Scientist: The target is cytochrome c oxidase assembly factor 6 from Mucoromycotina.

Target sequence: MTTPVTDKPPTREERKKCWKLRDEYFACLDQLTILDPAIVEKQPERAASCLDKKKHYEDACMASWVCIVISMHMVEYFNKRRVLDERQKQYLKLSEQQSGKK

Starting minibinder: PSDEEIISKLKEIKIEAESLLAEAKRISKSEADKFEEKMNNLIIRFMRVHKQISPDNTNLEIKRLVKRIAELIFESLEILDKLLQ

The two are predicted to dock like this:
Amino acid sequence: MTTPVTDKPPTREERKKCWKLRDEYFACLDQLTILDPAIVEKQPERAASCLDKKKHYEDACMASWVCIVISMHMVEYFNKRRVLDERQKQYLKLSEQQSGKK
Amino acid sequence: PSDEEIISKLKEIKIEAESLLAEAKRISKSEADKFEEKMNNLIIRFMRVHKQISPDNTNLEIKRLVKRIAELIFESLEILDKLLQ
């Protein structure tokens, strides 16, 4: 078994695995109505049924260590982006309601 | 290399990463392979600069730039891979 560190960018296959497992983990959190993955980091018992998916997601996105720099930040970025995307949806919804009241 | 030299190189890479993210949002499938080549070249240059950073470096601007460049790369590659689905 070898896991060589190389200077090669991640392949399409490696990226696809990371995206797929990320989406599966986030879909699991959606079923539990947990928006912010940071809650899982602080209180993992609240998302016990998703912890296997969380581990698979983190492993796949961090195991793309062909680009160690990229892998170090990938999970953190996607977790934060999920929260920011939902906040933007709520903002746009409020803006539409305010425009409709004019 | 000094922290200042590293920061200068990272700033150049960040500008290019920002340009590639904007490009990712407007390309078609026929342009995807060439765009991926540009991304791979950027990633290789980023990794080479990152290797010049001491493992115990505590410079906050370097850490911020590295994190930001990585984030730009992630977003661009996801856009590319969604286009290719």

Colleague: All structures and binding effects here are inferred by computation rather than measured.

Scientist: Is the effect of the binder swaps K67L+E71Q on affinity positive, negative, or null?

Colleague: Null, as predicted, so the starting design remains our reference. On binder helix 3, Leu67 still rests against target His73, but gives up both a salt bridge to target Glu76 and a likely repulsion from target Lys80, which may cancel. Gln71 keeps the glutamate's contact with target Tyr77.

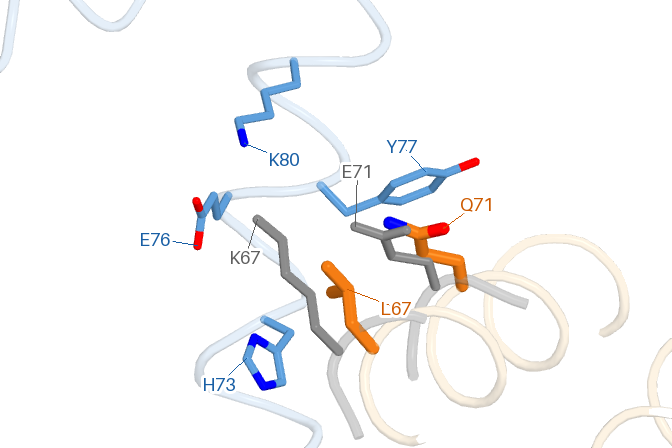
K67L+E71Q beside target His73, Glu76, Tyr77 and Lys80, with old side chains gray, new ones orange and target residues blue. Dashes in these pictures mark polar contacts in a single prediction; only those that persist from model to model count as bonds in the text.

Scientist: True or false: V66Q+D81M and the reference bind about equally?

Colleague: True, in the prediction, and the reference stays. On helix 3, Gln66 reaches target Val69, which valine only grazes. Met81 lies against target Trp19 but loses the aspartate's hydrogen bond to it and its salt bridge to target Arg15.

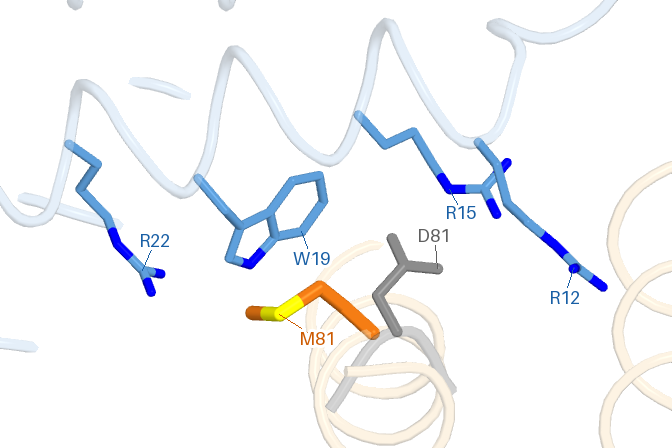
D81M with target Arg12, Arg15, Trp19 and Arg22.

Scientist: Does binding get worse or better with M47I+V66L?

Colleague: Most likely neither, the model says, so neither swap is kept. Ile47 on helix 2 touches target Asp7 and Cys67, just as methionine does. Leu66 makes fuller contact with target Val69, but as with glutamine, the longer reach brings no evident benefit.

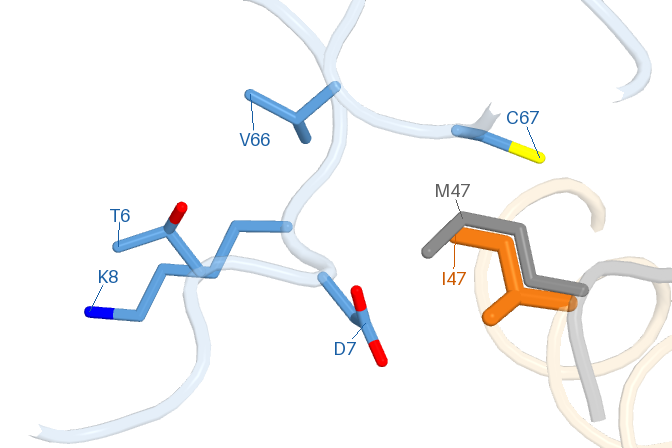
M47I near target Asp7, Lys8 and Cys67.

Scientist: Would E36P+K67V compromise the binder's hold?

Colleague: Yes, the predicted hold is far weaker, and the variant cannot be placed reliably. In the reference, Glu36 on helix 2 pairs with target Arg12 and Arg15, and Lys67 with target Glu76. Both charges disappear, and proline tends to break helices. Since an earlier step tolerates losing Lys67, I suspect Pro36, though valine is also a poor helix former.

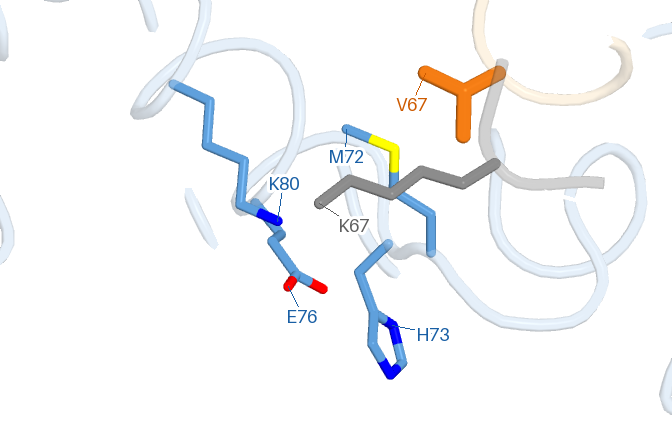
K67V beside target His73, Glu76 and Lys80.

Scientist: Evaluate the effect of L77E+L80Y on affinity.

Colleague: Predicted affinity drops sharply, with no dependable bound structure. In the reference's helix 3, Leu77 leans on target Arg15 and Leu80 just brushes it. Glutamate might seem a good partner for arginine, but burying a charge in place of leucine could be costly. The bulky tyrosine may also contribute.

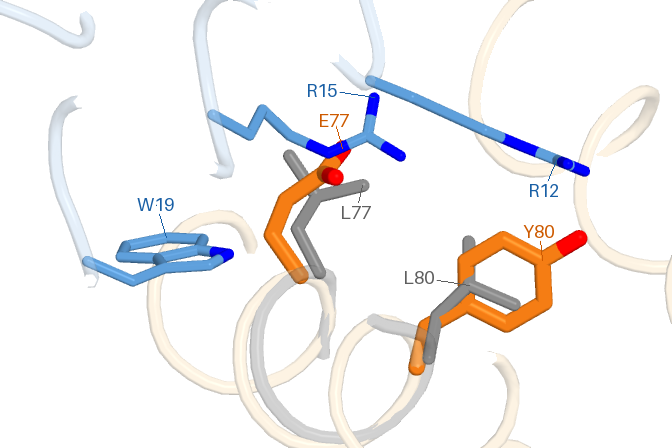
L77E+L80Y overlaid on the reference pose, with target Arg12, Arg15 and Trp19.

Scientist: Is E36M+D81I positive, negative, or null for affinity?

Colleague: Strongly negative in the computation, which finds no convincing way to seat the binder. The swaps remove both acids that pair with target Arg15, along with Glu36's bridge to target Arg12. Asp81 is dispensable in an earlier step, so losing Glu36, or both acids together, is the likelier cause.

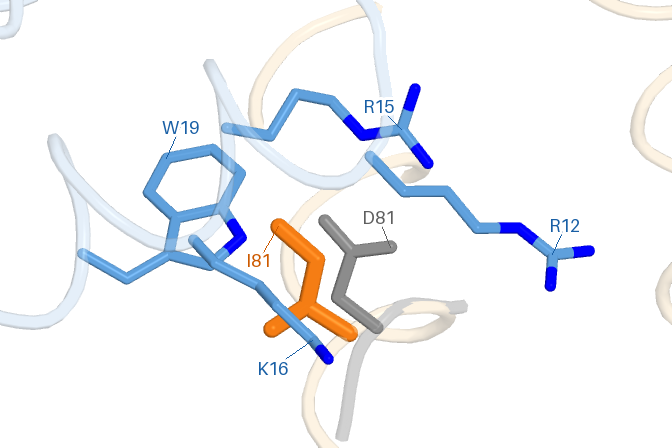
D81I overlaid on the reference pose, with target Arg12, Arg15, Lys16 and Trp19.

Scientist: I44T+D81M binds about as well as the reference. True or false?

Colleague: False; it is predicted to bind better and becomes the reference. Met81 trades the aspartate's polar bonds for packing across target Arg15, Lys16 and Trp19, whose carbon chains and aromatic ring suit a flexible hydrophobic residue. On helix 2, Thr44 largely lets go of target Pro9, while binder Ile43 and Met47 pick up target Trp65. D81M gives no gain alongside V66Q, so I cannot credit it alone.

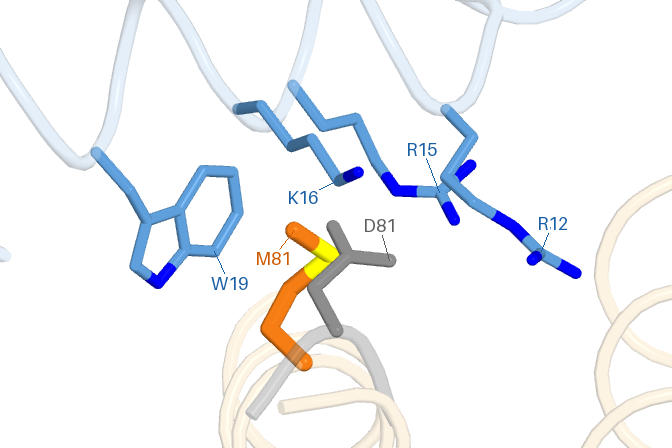
D81M among target Arg12, Arg15, Lys16 and Trp19.

Scientist: Can you tell me whether binding gets worse or better with D56S+M81D?

Colleague: Worse, by the prediction, so Met81 stays. Asp81 recovers its salt bridge to target Arg15 and hydrogen bond to target Trp19, but loses target Lys16, and binder Met47 leaves target Trp65. Binder position 56 sits in a loop with no lasting target contact either way. That suggests methionine's packing is worth more than aspartate's polar bonds in this background.

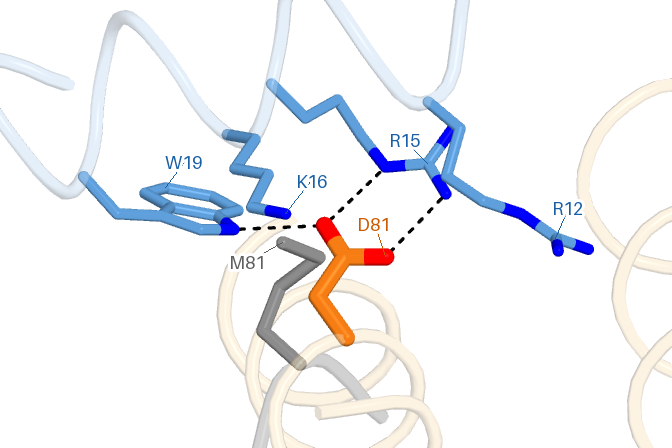
M81D with target Arg12, Arg15, Lys16 and Trp19.

Scientist: Would E12A+M47L likely loosen the hold on the target?

Colleague: Unlikely; the modelled hold tightens, and both swaps enter the reference. Leu47 keeps the methionine's contacts with target Asp7 and Trp65 and drops the one with Lys8. Binder position 12, on helix 1, stays clear of the target. Alanine and leucine both suit helices, but the contacts do not explain the gain.

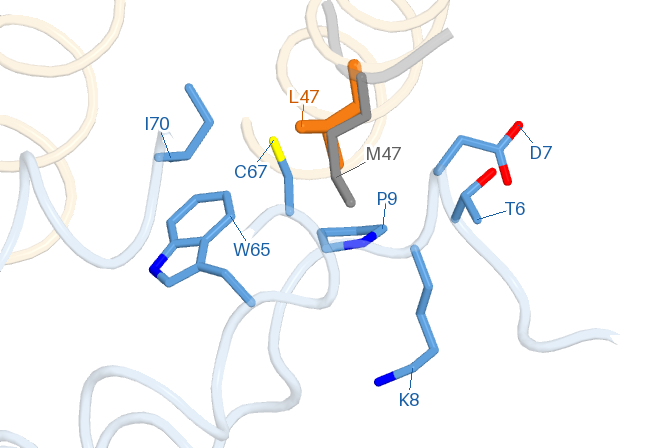
M47L near target Asp7, Lys8, Pro9 and Trp65.

Scientist: How do you rate the effect of F74M+M81G on affinity?

Colleague: Computed affinity falls a long way. Phe74 on helix 3 nestles among target Trp65, Ile70, His73, Met74 and Tyr77, and methionine loses Ile70 and His73 from that set. Gly81 hardly reaches target Trp19 and may destabilize the helix. Both swaps strip away packing, so either could be responsible.

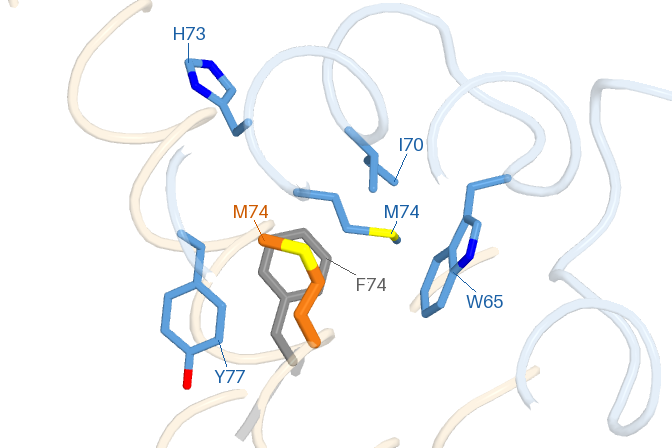
F74M among target Trp65, Ile70, His73, Met74 and Tyr77.

Scientist: Claim: V49T+K51R and the reference bind about equally. True or false?

Colleague: False; predicted binding improves, making this the new reference. On helix 2, Arg51 forms a salt bridge with target Asp7, where the outgoing reference's lysine has no stable partner. Binder Thr44 also gains a hydrogen bond to that aspartate's backbone. Arginine's broad charged tip pairs well with a carboxylate, which may explain the gain. Position 49 stays off the target, though an indirect effect is possible.

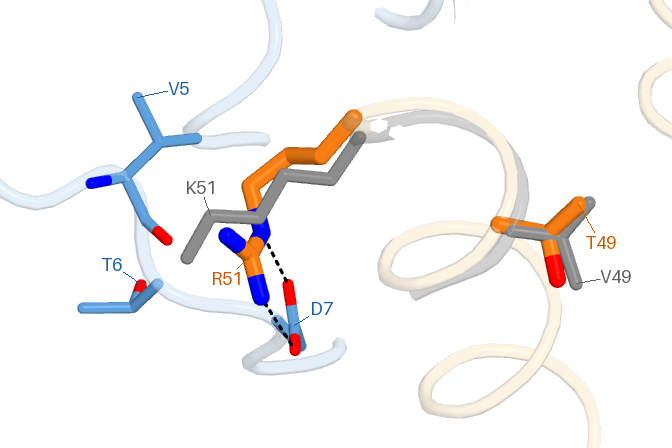
V49T+K51R with target Val5, Thr6 and Asp7.

Scientist: Would T44Y+E78P compromise the binder's grip?

Colleague: Yes, severely, according to the model, which yields no trustworthy complex. In the reference, Glu78 packs against and hydrogen-bonds to target Trp19 and pairs with target Arg22. Proline cannot supply those polar bonds and probably distorts helix 3. Tyr44 may also forfeit threonine's bond to the backbone of target Asp7.

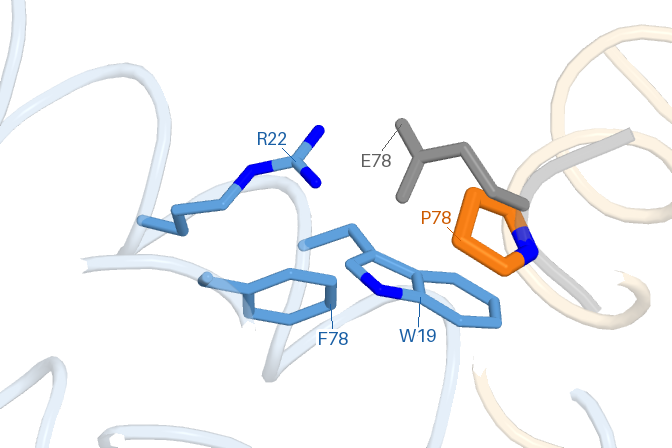
E78P beside target Trp19, Arg22 and Phe78.

Scientist: Evaluate what E37K+A70S does to affinity.

Colleague: No discernible effect is predicted, so the reference stands. Position 37 on helix 2 has no regular target partner with either charge. On helix 3, Ser70 sits against target His73 as alanine does, presumably because it is nearly as small.

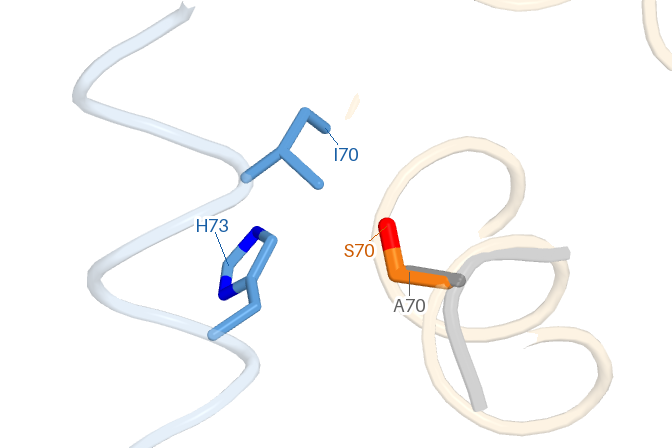
A70S beside target Ile70 and His73.

Scientist: Is the effect of I43S+L77Y positive, negative, or null?

Colleague: Negative for predicted affinity. Ser43 still touches target Pro9 and Trp65, but offers those rings much less hydrophobic surface. Tyr77 keeps target Arg15 and Trp19 and adds Trp65. Meanwhile, binder Glu78 loses its hydrogen bond to target Trp19, and binder Met81 and Ala70 lose target Arg15 and His73, respectively. The larger ring may gain its contact at its neighbours' expense.

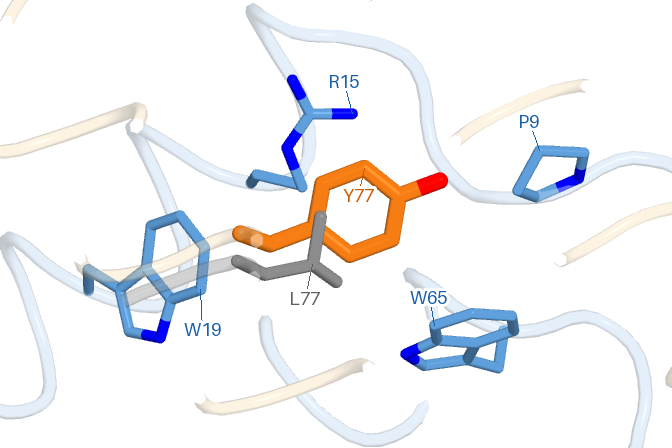
L77Y with target Pro9, Arg15, Trp19 and Trp65.

Scientist: True or false: D33E+M81Y binds about as well as the reference?

Colleague: True, as modelled, and the reference is unchanged. Glu33 on helix 2 preserves the aspartate's salt bridge to target Arg12. Tyr81 covers target Lys16 and Trp19 but not Arg15, so an aromatic ring seems able to stand in for methionine.

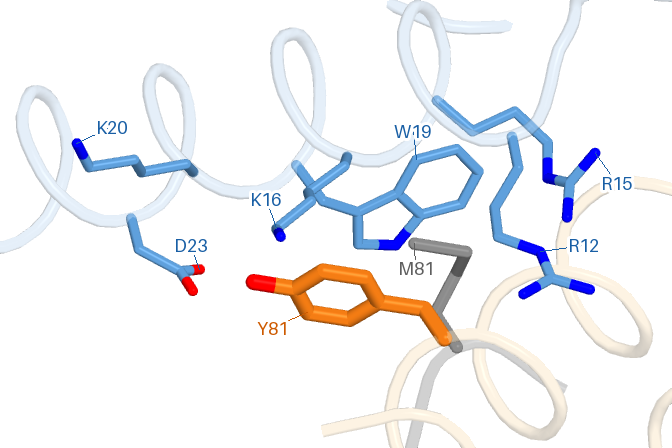
M81Y near target Arg15, Lys16, Trp19 and Lys20.

Scientist: Does E71R+L77F make binding worse or better?

Colleague: Much worse, by the prediction. Arg71 gives up the glutamate's contact with target Tyr77 and brings a positive charge near target Lys80. Phe77 retains target Arg15 and Trp19, but binder Ile43, Leu47 and Phe74 all lose target Trp65. Repulsion and crowding are both plausible, and this step cannot separate them.

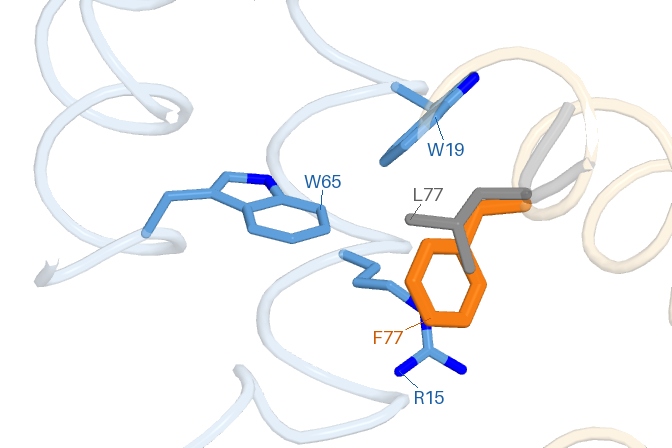
L77F beside target Arg15, Trp19 and Trp65.

Scientist: Is E36K+R51Y likely to weaken the hold?

Colleague: Yes, it is expected to weaken greatly, and no reliable arrangement emerges. Lys36 puts a positive charge where glutamate pairs with target Arg12 and Arg15, while Tyr51 cannot form arginine's salt bridge to target Asp7. Every variant replacing Glu36 fares badly, which suggests that acid matters, although each carries a second swap.

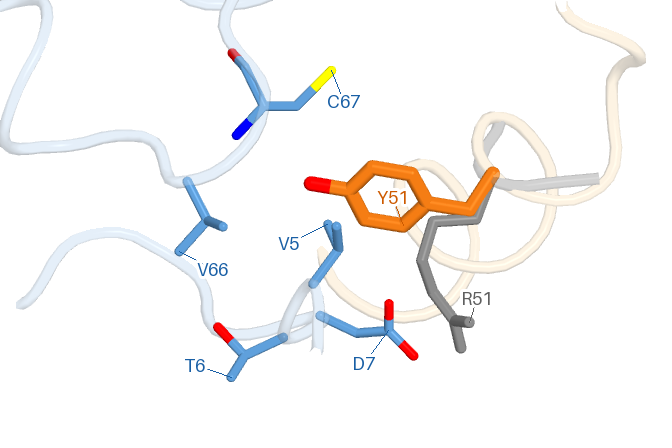
R51Y overlaid on the reference pose, with target Val5, Thr6, Asp7 and Cys67.

Scientist: Which design comes out best overall?

Colleague: The one carrying E12A+I44T+M47L+V49T+K51R+D81M. It is predicted to bind far better than the starting design, and its interface is modelled with confidence.

Final sequence: PSDEEIISKLKAIKIEAESLLAEAKRISKSEADKFEEKMNNLITRFLRTHRQISPDNTNLEIKRLVKRIAELIFESLEILMKLLQ

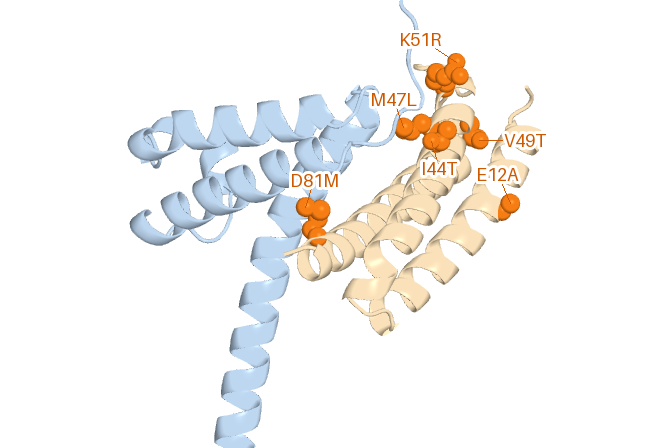
The whole final complex, with the target pale blue, the binder pale orange and side chains that differ from the start as orange spheres.

Scientist: So what does this target want from a binder?

Colleague: The predictions favor a hydrophobic centre on binder helices 2 and 3, flanked by matching charges. In the centre, binder Ile43, Leu47 and Phe74 gather around target Trp65, with the phenylalanine also spanning target Ile70, His73, Met74 and Tyr77. Leucine is preferred at binder position 77, against target Arg15 and Trp19. Position 81 suits a large side chain that reaches target Lys16 and Trp19, either methionine or, about equally, tyrosine.

Around that centre, they favor acids at binder positions 33, 36 and 78, facing the target's Arg12, Arg15 and Arg22. Target Asp7 is best met by binder Arg48 and Arg51, with Thr44 bonding to its backbone. Binder positions 37, 66 and 70 appear tolerant of the swaps tried.

They disfavor replacing binder Glu36, putting proline in either contact helix, and trimming the packing residues, as with Ser43, Met74 or Gly81. They also count against glutamate or an aromatic ring at binder position 77, and arginine at 71 near target Lys80. Because the swaps come in pairs, each of these single-position preferences remains an inference.